Target, thymidylate kinase from the Bacteroidota/Chlorobiota group: MFISFEGIDFSGKTTQVQLLAKYLINKGFRVITLREPGGTEISEKIRQILLEPKNELTSITELFLFEAARSDVVRKVIKPNLEQGNVVICDRFWDSTIAYQGYGRQIPIDFIEKCNFFASDGLEPDITFLLDIDIEILKQRAKTNIFDRIESEGIEFLKRVANGFRVLAKQYNERILVIDGSNTIEDIHKKVVEIIENRLKGRDE

Starting nanobody, numbered sequentially along its chain: QVQLVESGGGLVQAGGSLRLSCAASGSISSAYNIGWYRQAPGKQRELVAAITSLDVIGYADSVKGRFTLSRDNAKNTVYLQMNSLKPEDTAVYYCNVYSYGDYWGQGTQVTVSS

Predicted structure:
Amino acid sequence: MFISFEGIDFSGKTTQVQLLAKYLINKGFRVITLREPGGTEISEKIRQILLEPKNELTSITELFLFEAARSDVVRKVIKPNLEQGNVVICDRFWDSTIAYQGYGRQIPIDFIEKCNFFASDGLEPDITFLLDIDIEILKQRAKTNIFDRIESEGIEFLKRVANGFRVLAKQYNERILVIDGSNTIEDIHKKVVEIIENRLKGRDE
Amino acid sequence: QVQLVESGGGLVQAGGSLRLSCAASGSISSAYNIGWYRQAPGKQRELVAAITSLDVIGYADSVKGRFTLSRDNAKNTVYLQMNSLKPEDTAVYYCNVYSYGDYWGQGTQVTVSS
């Protein structure tokens, strides 16, 4: 099963990835956790270029680096582990690229969709949890944190990204499940577990 | 290719402690997911503990609070500290690495006497 978590920066995705991974490990599953960009030696080097605050990247360069990192981790880690029956949990995947590079950077969406298809070798998450958070909560969290290069963008960029995620959730409503990010960590985790257990039960039939 | 060698097994009395080590011939970097499994006679191999490449650690319910998994990337080694051992913990313990392949060690015997 391939699971992704999506949402604006500071939405609590990383915490939820960790909680679900721990839950499934405790149930006896072999679980891998990944963050994009990252997950291979090459993808981690690309991550350093992408997130370094001092680097100036054109929007198209940024897109190609994200897609290159994805191409490497999909072929070396994600697909082989799925073929072994392992659970893959990814902190961001191809929906982030549509939201940030598409809606945020205003690169044509159809172009990014083609890039995503080739980079992922046609692989799609089985389920995506979108942590939807009020922009005012996001604004407060942003004031108290140290930012990488992409996180340093202004509020108007983040509003476009948030809109992008909402459009994706409507378009792919069978795969992308919206979770209220303002709920407690524990309540969000309970909802995620409920959904995943139902999907695992249905597959064991 | 990764080769795994388990060590630290042996005979111990109930309530005692052992520390298992899993040494790898390759790098056990943050890109690897590492698990400890055990198999008792006549039973299926079961997960004991695992750590993901993002340092998420999980434990089987039967060992929670008694066993601690840790990783030393500089030494290419994973440890399983086993405290408050019970006769039910008697098994062959296997190290598993499963990021870029599915690699198993040969196992180390742990025997807990009453």

All structures and binding effects described here come from computation, not measurement.

## Thr52 and Gly58

With the starting nanobody as the template, what follows from changing its threonine 52 to isoleucine and glycine 58 to serine?

Prediction: The variant scores far below the template. Thr52 rests against the target's Thr33 and forms a hydrogen bond that isoleucine's side chain cannot make, while Gly58 grazes the target's Lys22, Ile25 and Asn26. The variant cannot be placed reliably, so a lost bond and crowding are only possible causes.

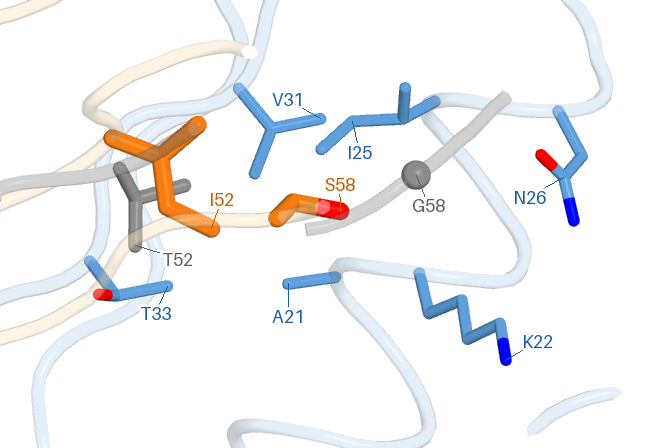
Threonine 52 to isoleucine and glycine 58 to serine near the target's Ile25, Asn26 and Thr33, with old side chains gray, new ones orange and target residues blue. Only one of the repeated predictions is pictured each time, with dashes for its possible hydrogen bonds; only those that persist from model to model count as bonds in the text.

## Ser53 and Tyr98

What about changing the binder's serine 53 to asparagine and tyrosine 98 to leucine?

Prediction: The modelled interface deteriorates sharply. Asn53, like serine, hydrogen-bonds to the target's Thr33. Leu98 still meets the target's Ile32 but loses tyrosine's contact with Arg30 and its bond to the Val31 backbone. The nanobody also shifts, and its framework residues Tyr37 and Leu47 lose their packing. Either replacement could be responsible.

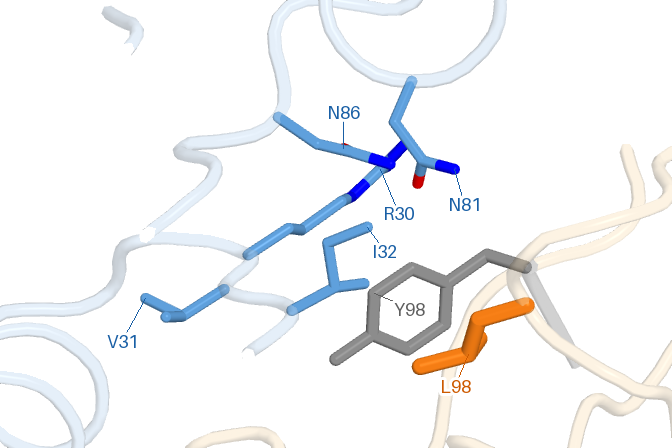
Tyrosine 98 to leucine beside the target's Arg30, Val31 and Ile32.

## Tyr32 and Tyr100

How does the binder fare on changing tyrosine 32 to isoleucine and tyrosine 100 to glycine?

Prediction: This variant scores above the template and takes its place. Gly100 gives up tyrosine's contacts with the target's Thr40, Lys76 and Val77. Position 32, previously without a stable partner, now lays a nonpolar isoleucine against that same valine. The binder's Tyr37, Ser53 and Leu54 also gain hydrogen bonds, so the two replacements together may let the nanobody settle more favorably.

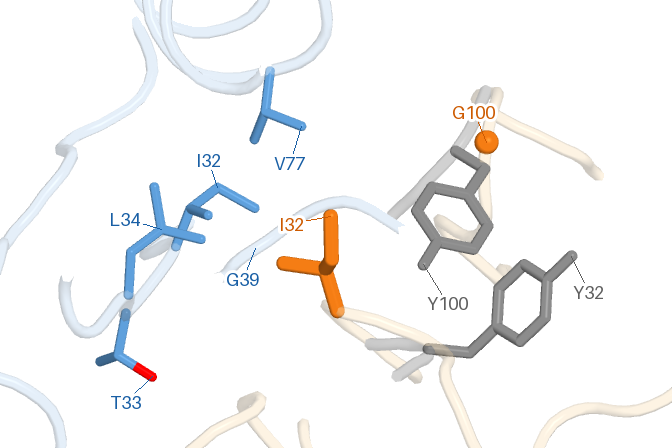
Tyrosine 100 to glycine and tyrosine 32 to isoleucine near the target's Ile32 and Val77, with the old binder laid onto the new pose.

## Ile32 and Ser53

What happens on changing the new template's isoleucine 32 to asparagine and serine 53 to asparagine?

Prediction: The modelled interface improves, and the template now carries Asn32, Asn53 and Gly100. Position 32 trades packing against the target's Val77 for a hydrogen bond to its Asn81, a pairing well suited to two amides. Asn53 keeps one of serine's bonds, to the backbone of the target's Thr33. Elsewhere, the binder's Asp61 gains a bond to the target's Asn26, while the binder's Tyr37 and Leu54 lose their recent ones. Neither replacement can be credited alone.

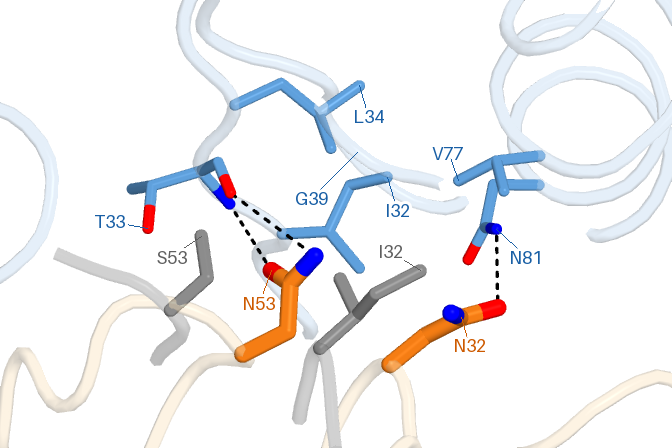
Isoleucine 32 to asparagine and serine 53 to asparagine with the target's Thr33, Val77 and Asn81.

## Leu54 and Gly58

Does changing the binder's leucine 54 to tryptophan and glycine 58 to glutamine help or hurt?

Prediction: It is expected to hurt greatly. In the template, Leu54 lies along the target's Thr33, Leu34 and Arg35, and Gly58 just brushes the target's Ile25. Both replacements add bulk, which may not fit, but the variant's position is too uncertain to show a clash.

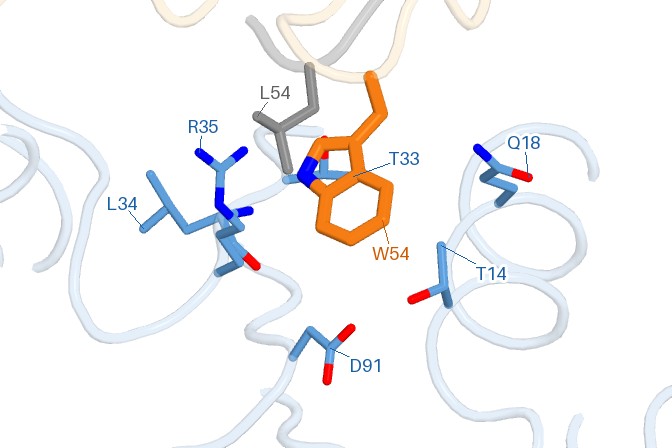
Leucine 54 to tryptophan near the target's Gln18, Thr33, Leu34 and Arg35.

## Tyrosine at 54, leucine at 58

What if the replacements are instead leucine 54 to tyrosine and glycine 58 to leucine?

Prediction: The variant falls far below the template, with no dependable binding geometry. Serine, glutamine and leucine at position 58 have now all accompanied this result. There may be little room for a side chain beside the target's Ile25, although each came with a second replacement.

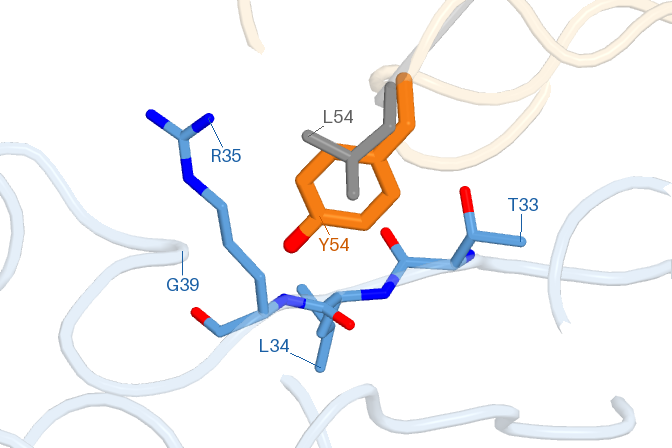
Leucine 54 to tyrosine by the target's Thr33, Leu34 and Arg35, with the variant laid onto the template's pose.

## Tyr59 and Tyr98

What comes of changing the binder's tyrosine 59 to aspartate and tyrosine 98 to phenylalanine?

Prediction: The variant scores about level with the template, which is retained. Position 59 bonds to the target's Asn26 through its backbone, and aspartate preserves that link. Tyr98 by now sits against the target's Arg30, Asn81 and Gln84; phenylalanine keeps these partners and adds the neighboring Pro80. This suggests that the ring matters more than its hydroxyl.

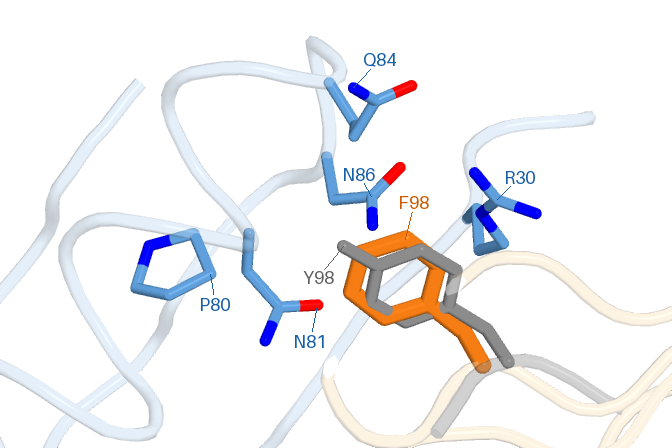
Tyrosine 98 to phenylalanine among the target's Arg30, Pro80, Asn81 and Gln84.

## Asn32 and Tyr98

How does changing asparagine 32 to tyrosine and tyrosine 98 to glutamate affect the binder?

Prediction: A large deterioration of the modelled interface follows. Tyr32 contacts the target's Ile32 and Val77 but forfeits the bond to Asn81. Glu98 only skims the surface that the ring covered, although its charge could attract the target's Arg30. A negative charge here seems a poor substitute for aromatic packing, though the lost bond may also count.

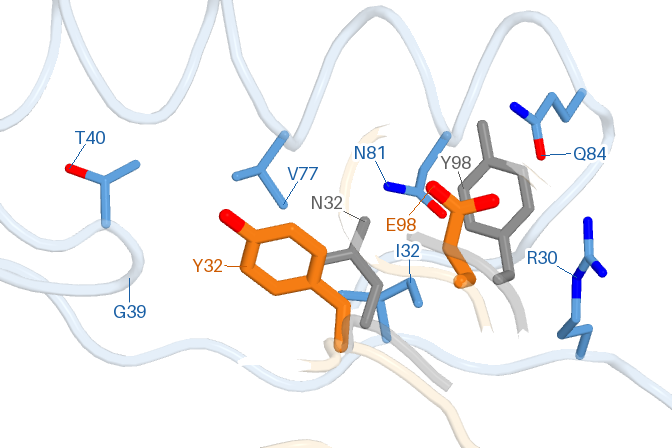
Tyrosine 98 to glutamate and asparagine 32 to tyrosine with the target's Arg30, Ile32, Val77 and Asn81.

## Thr52 and Tyr98

Where does changing the binder's threonine 52 to phenylalanine and tyrosine 98 to leucine lead?

Prediction: The result scores far below the template. The nanobody shifts, and Phe52 lies against the target's helix at Gln18, Ala21 and Ile25, abandoning threonine's hold on the strand at Val31 and Thr33. Leu98 exchanges tyrosine's partners for the target's Ile32. The ring at 52 may be too large for threonine's place, but leucine at 98 has also accompanied a shift before.

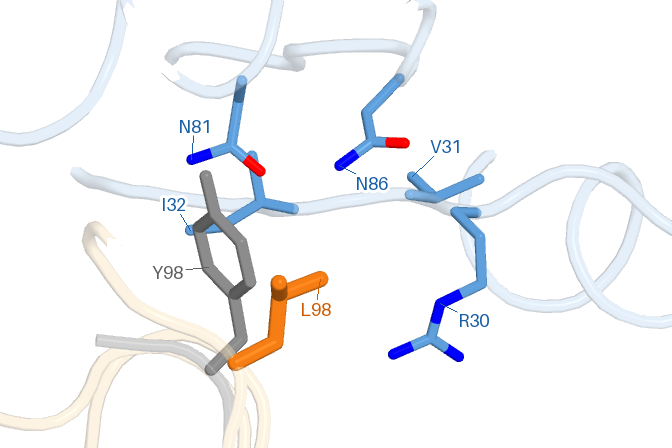
Tyrosine 98 to leucine near the target's Arg30, Ile32 and Asn81, with the old binder laid onto the new pose.

## Leu54 and Tyr98

What is the effect of changing the binder's leucine 54 to methionine and tyrosine 98 to tryptophan?

Prediction: The pair is expected to hurt badly. Met54 retains the target's Thr33 and Leu34 but loses Arg35. Trp98 stays on the target's Arg30 and bonds to the Val31 backbone, yet leaves Asn81 and Gln84. The binder's Asn32 also loses its hydrogen bond, so reduced contact with the target's Asn81 helix may contribute.

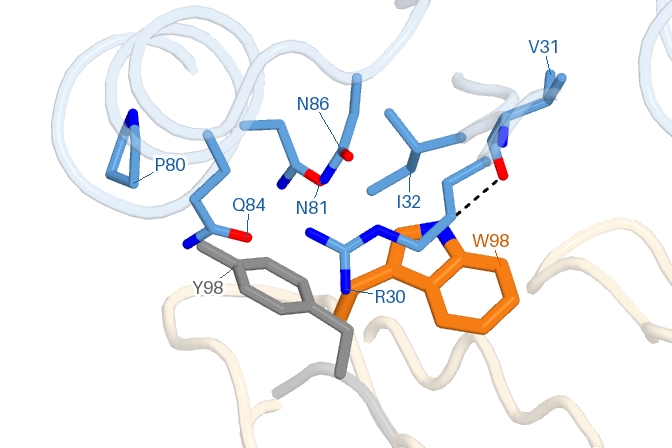
Tyrosine 98 to tryptophan beside the target's Arg30, Val31, Asn81 and Gln84.

## Leu54 and Asp102

How does the binder respond to changing leucine 54 to tyrosine and aspartate 102 to serine?

Prediction: Its modelled interface deteriorates markedly. Tyr54 keeps leucine's partners, but the neutral Ser102 cannot reproduce aspartate's salt bridge to the target's Arg30 and hardly reaches it. The lost charge pair is a plausible cause, though the added bulk at 54 may matter, and the binder's Asn32 again loses its bond to the target's Asn81.

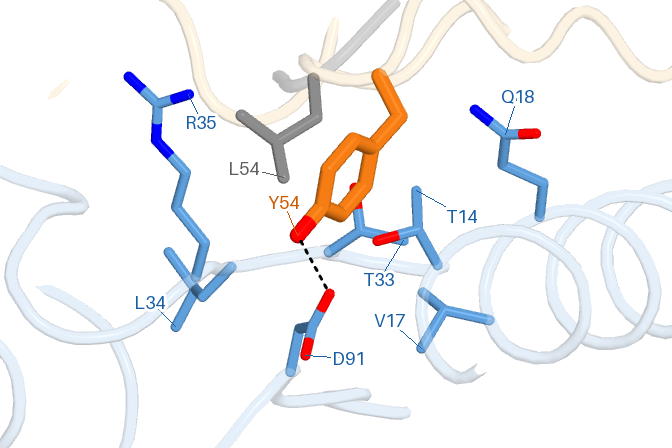
Leucine 54 to tyrosine with the target's Gln18, Thr33, Leu34 and Arg35.

## Ile57 and Asp102

What about changing the binder's isoleucine 57 to leucine and aspartate 102 to asparagine?

Prediction: The variant scores below the template. Either side chain at 57 makes only glancing contact with the target's Lys22. Asparagine has nearly the shape of aspartate but no charge, and the salt bridge to the target's Arg30 disappears. As this is the only evident contact change, the charge probably matters.

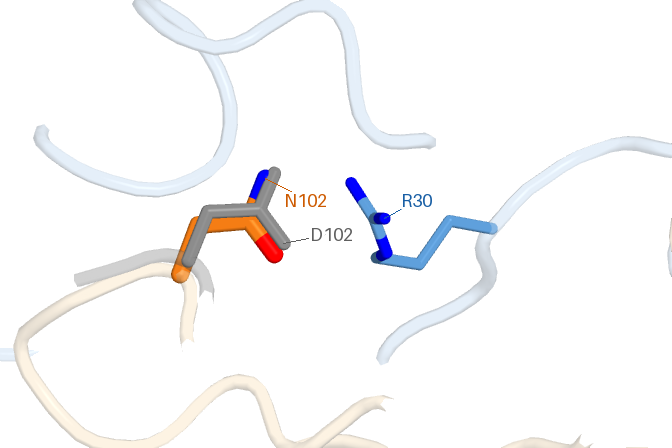
Aspartate 102 to asparagine next to the target's Arg30.

## Phenylalanine at 54, asparagine at 98

What does changing the binder's leucine 54 to phenylalanine and tyrosine 98 to asparagine do?

Prediction: It puts the variant far below the template. Phe54 reaches the target's Val17 and Gln18 but lets go of Leu34. Asn98 meets the target's Ile32 and bonds to Asn81, losing Arg30 and Gln84, while the binder's Asn32 loses its own bond to that asparagine. The new contacts apparently do not repay those surrendered.

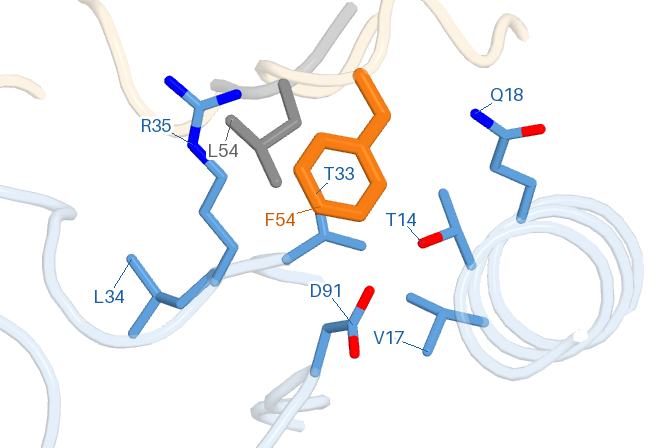
Leucine 54 to phenylalanine among the target's Val17, Gln18, Thr33 and Arg35.

## Ile57 and Tyr98

How does a binder fare after changing isoleucine 57 to valine and tyrosine 98 to leucine?

Prediction: The modelled interface deteriorates. Val57, like isoleucine, scarcely meets the target's Lys22. Leu98 holds on to the target's Arg30 but no longer covers Asn81 or Gln84. The likelier cause is thus at 98, where a branched side chain seems unable to span the surface that a flat ring does.

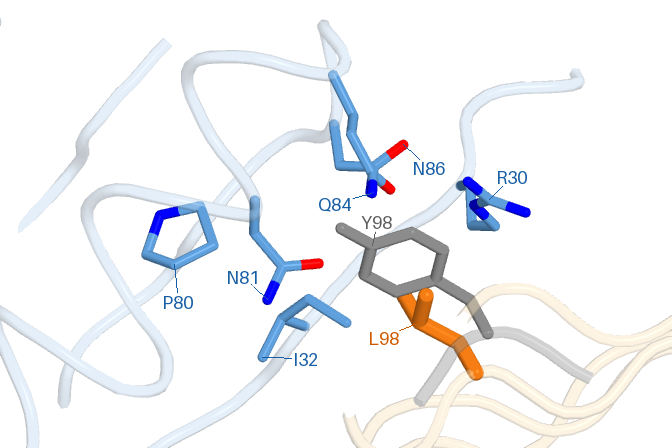
Tyrosine 98 to leucine with the target's Arg30, Asn81 and Gln84.

## Thr52 and Asn96

What results from changing the binder's threonine 52 to tyrosine and asparagine 96 to aspartate?

Prediction: These replacements are expected to hurt severely. In the template, Thr52 bonds to the target's Thr33, and Asn96 to the target's Arg30. Aspartate could in principle pair with arginine, but no trustworthy arrangement emerges to show whether it does. Every variant enlarging position 52 has scored far below its template, which casts suspicion on tyrosine without clearing aspartate.

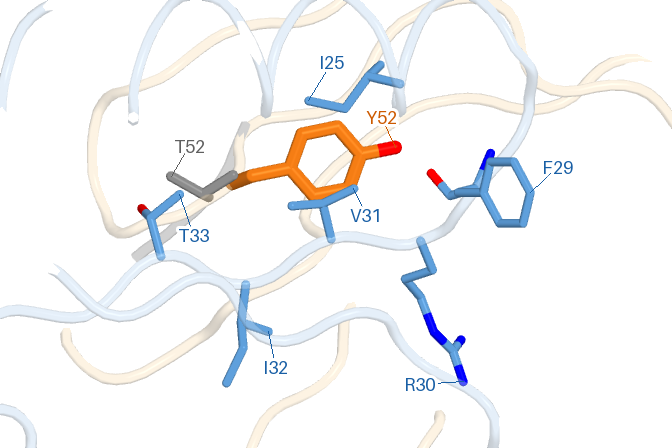
Threonine 52 to tyrosine near the target's Ile25, Val31 and Thr33, with the variant laid onto the template's pose.

## The overall picture

Which design comes out best?

Prediction: The template carrying tyrosine 32 to asparagine, serine 53 to asparagine and tyrosine 100 to glycine scores far above the starting nanobody, with a confidently modelled interface.

Its sequence: QVQLVESGGGLVQAGGSLRLSCAASGSISSANNIGWYRQAPGKQRELVAAITNLDVIGYADSVKGRFTLSRDNAKNTVYLQMNSLKPEDTAVYYCNVYSGGDYWGQGTQVTVSS

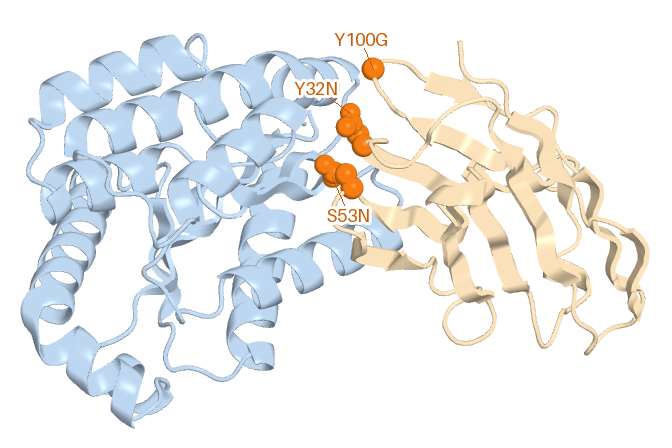
The whole final complex, with the target pale blue, the binder pale orange and side chains that differ from the start as orange spheres.

What does this target want from a binder?

The predictions favor a binder that follows the target's strand from Arg30 to Arg35 and touches the flanking helices. Around the target's Arg30, they favor a negative charge at binder position 102, a hydrogen-bonding asparagine at 96, and tyrosine or phenylalanine at 98, whose ring also reaches the target's Asn81 and Gln84. Around the target's Thr33, they favor the binder's small polar Thr52, hydrogen-bonding Asn53 and medium-sized nonpolar Leu54. The binder's Asn32 supplies an amide for the target's Asn81, while Leu47, Ala50 and Val56 offer nonpolar surfaces to the target's helix from Gln18 to Ile25. Binder position 100 can do without a side chain, and 59 acts through its backbone.

The predictions disfavor larger residues at 52, side chains at 58, aromatics or methionine at 54, tryptophan or nonaromatic residues at 98, and a neutral residue at 102. Because replacements always came in pairs, each of these preferences remains an inference.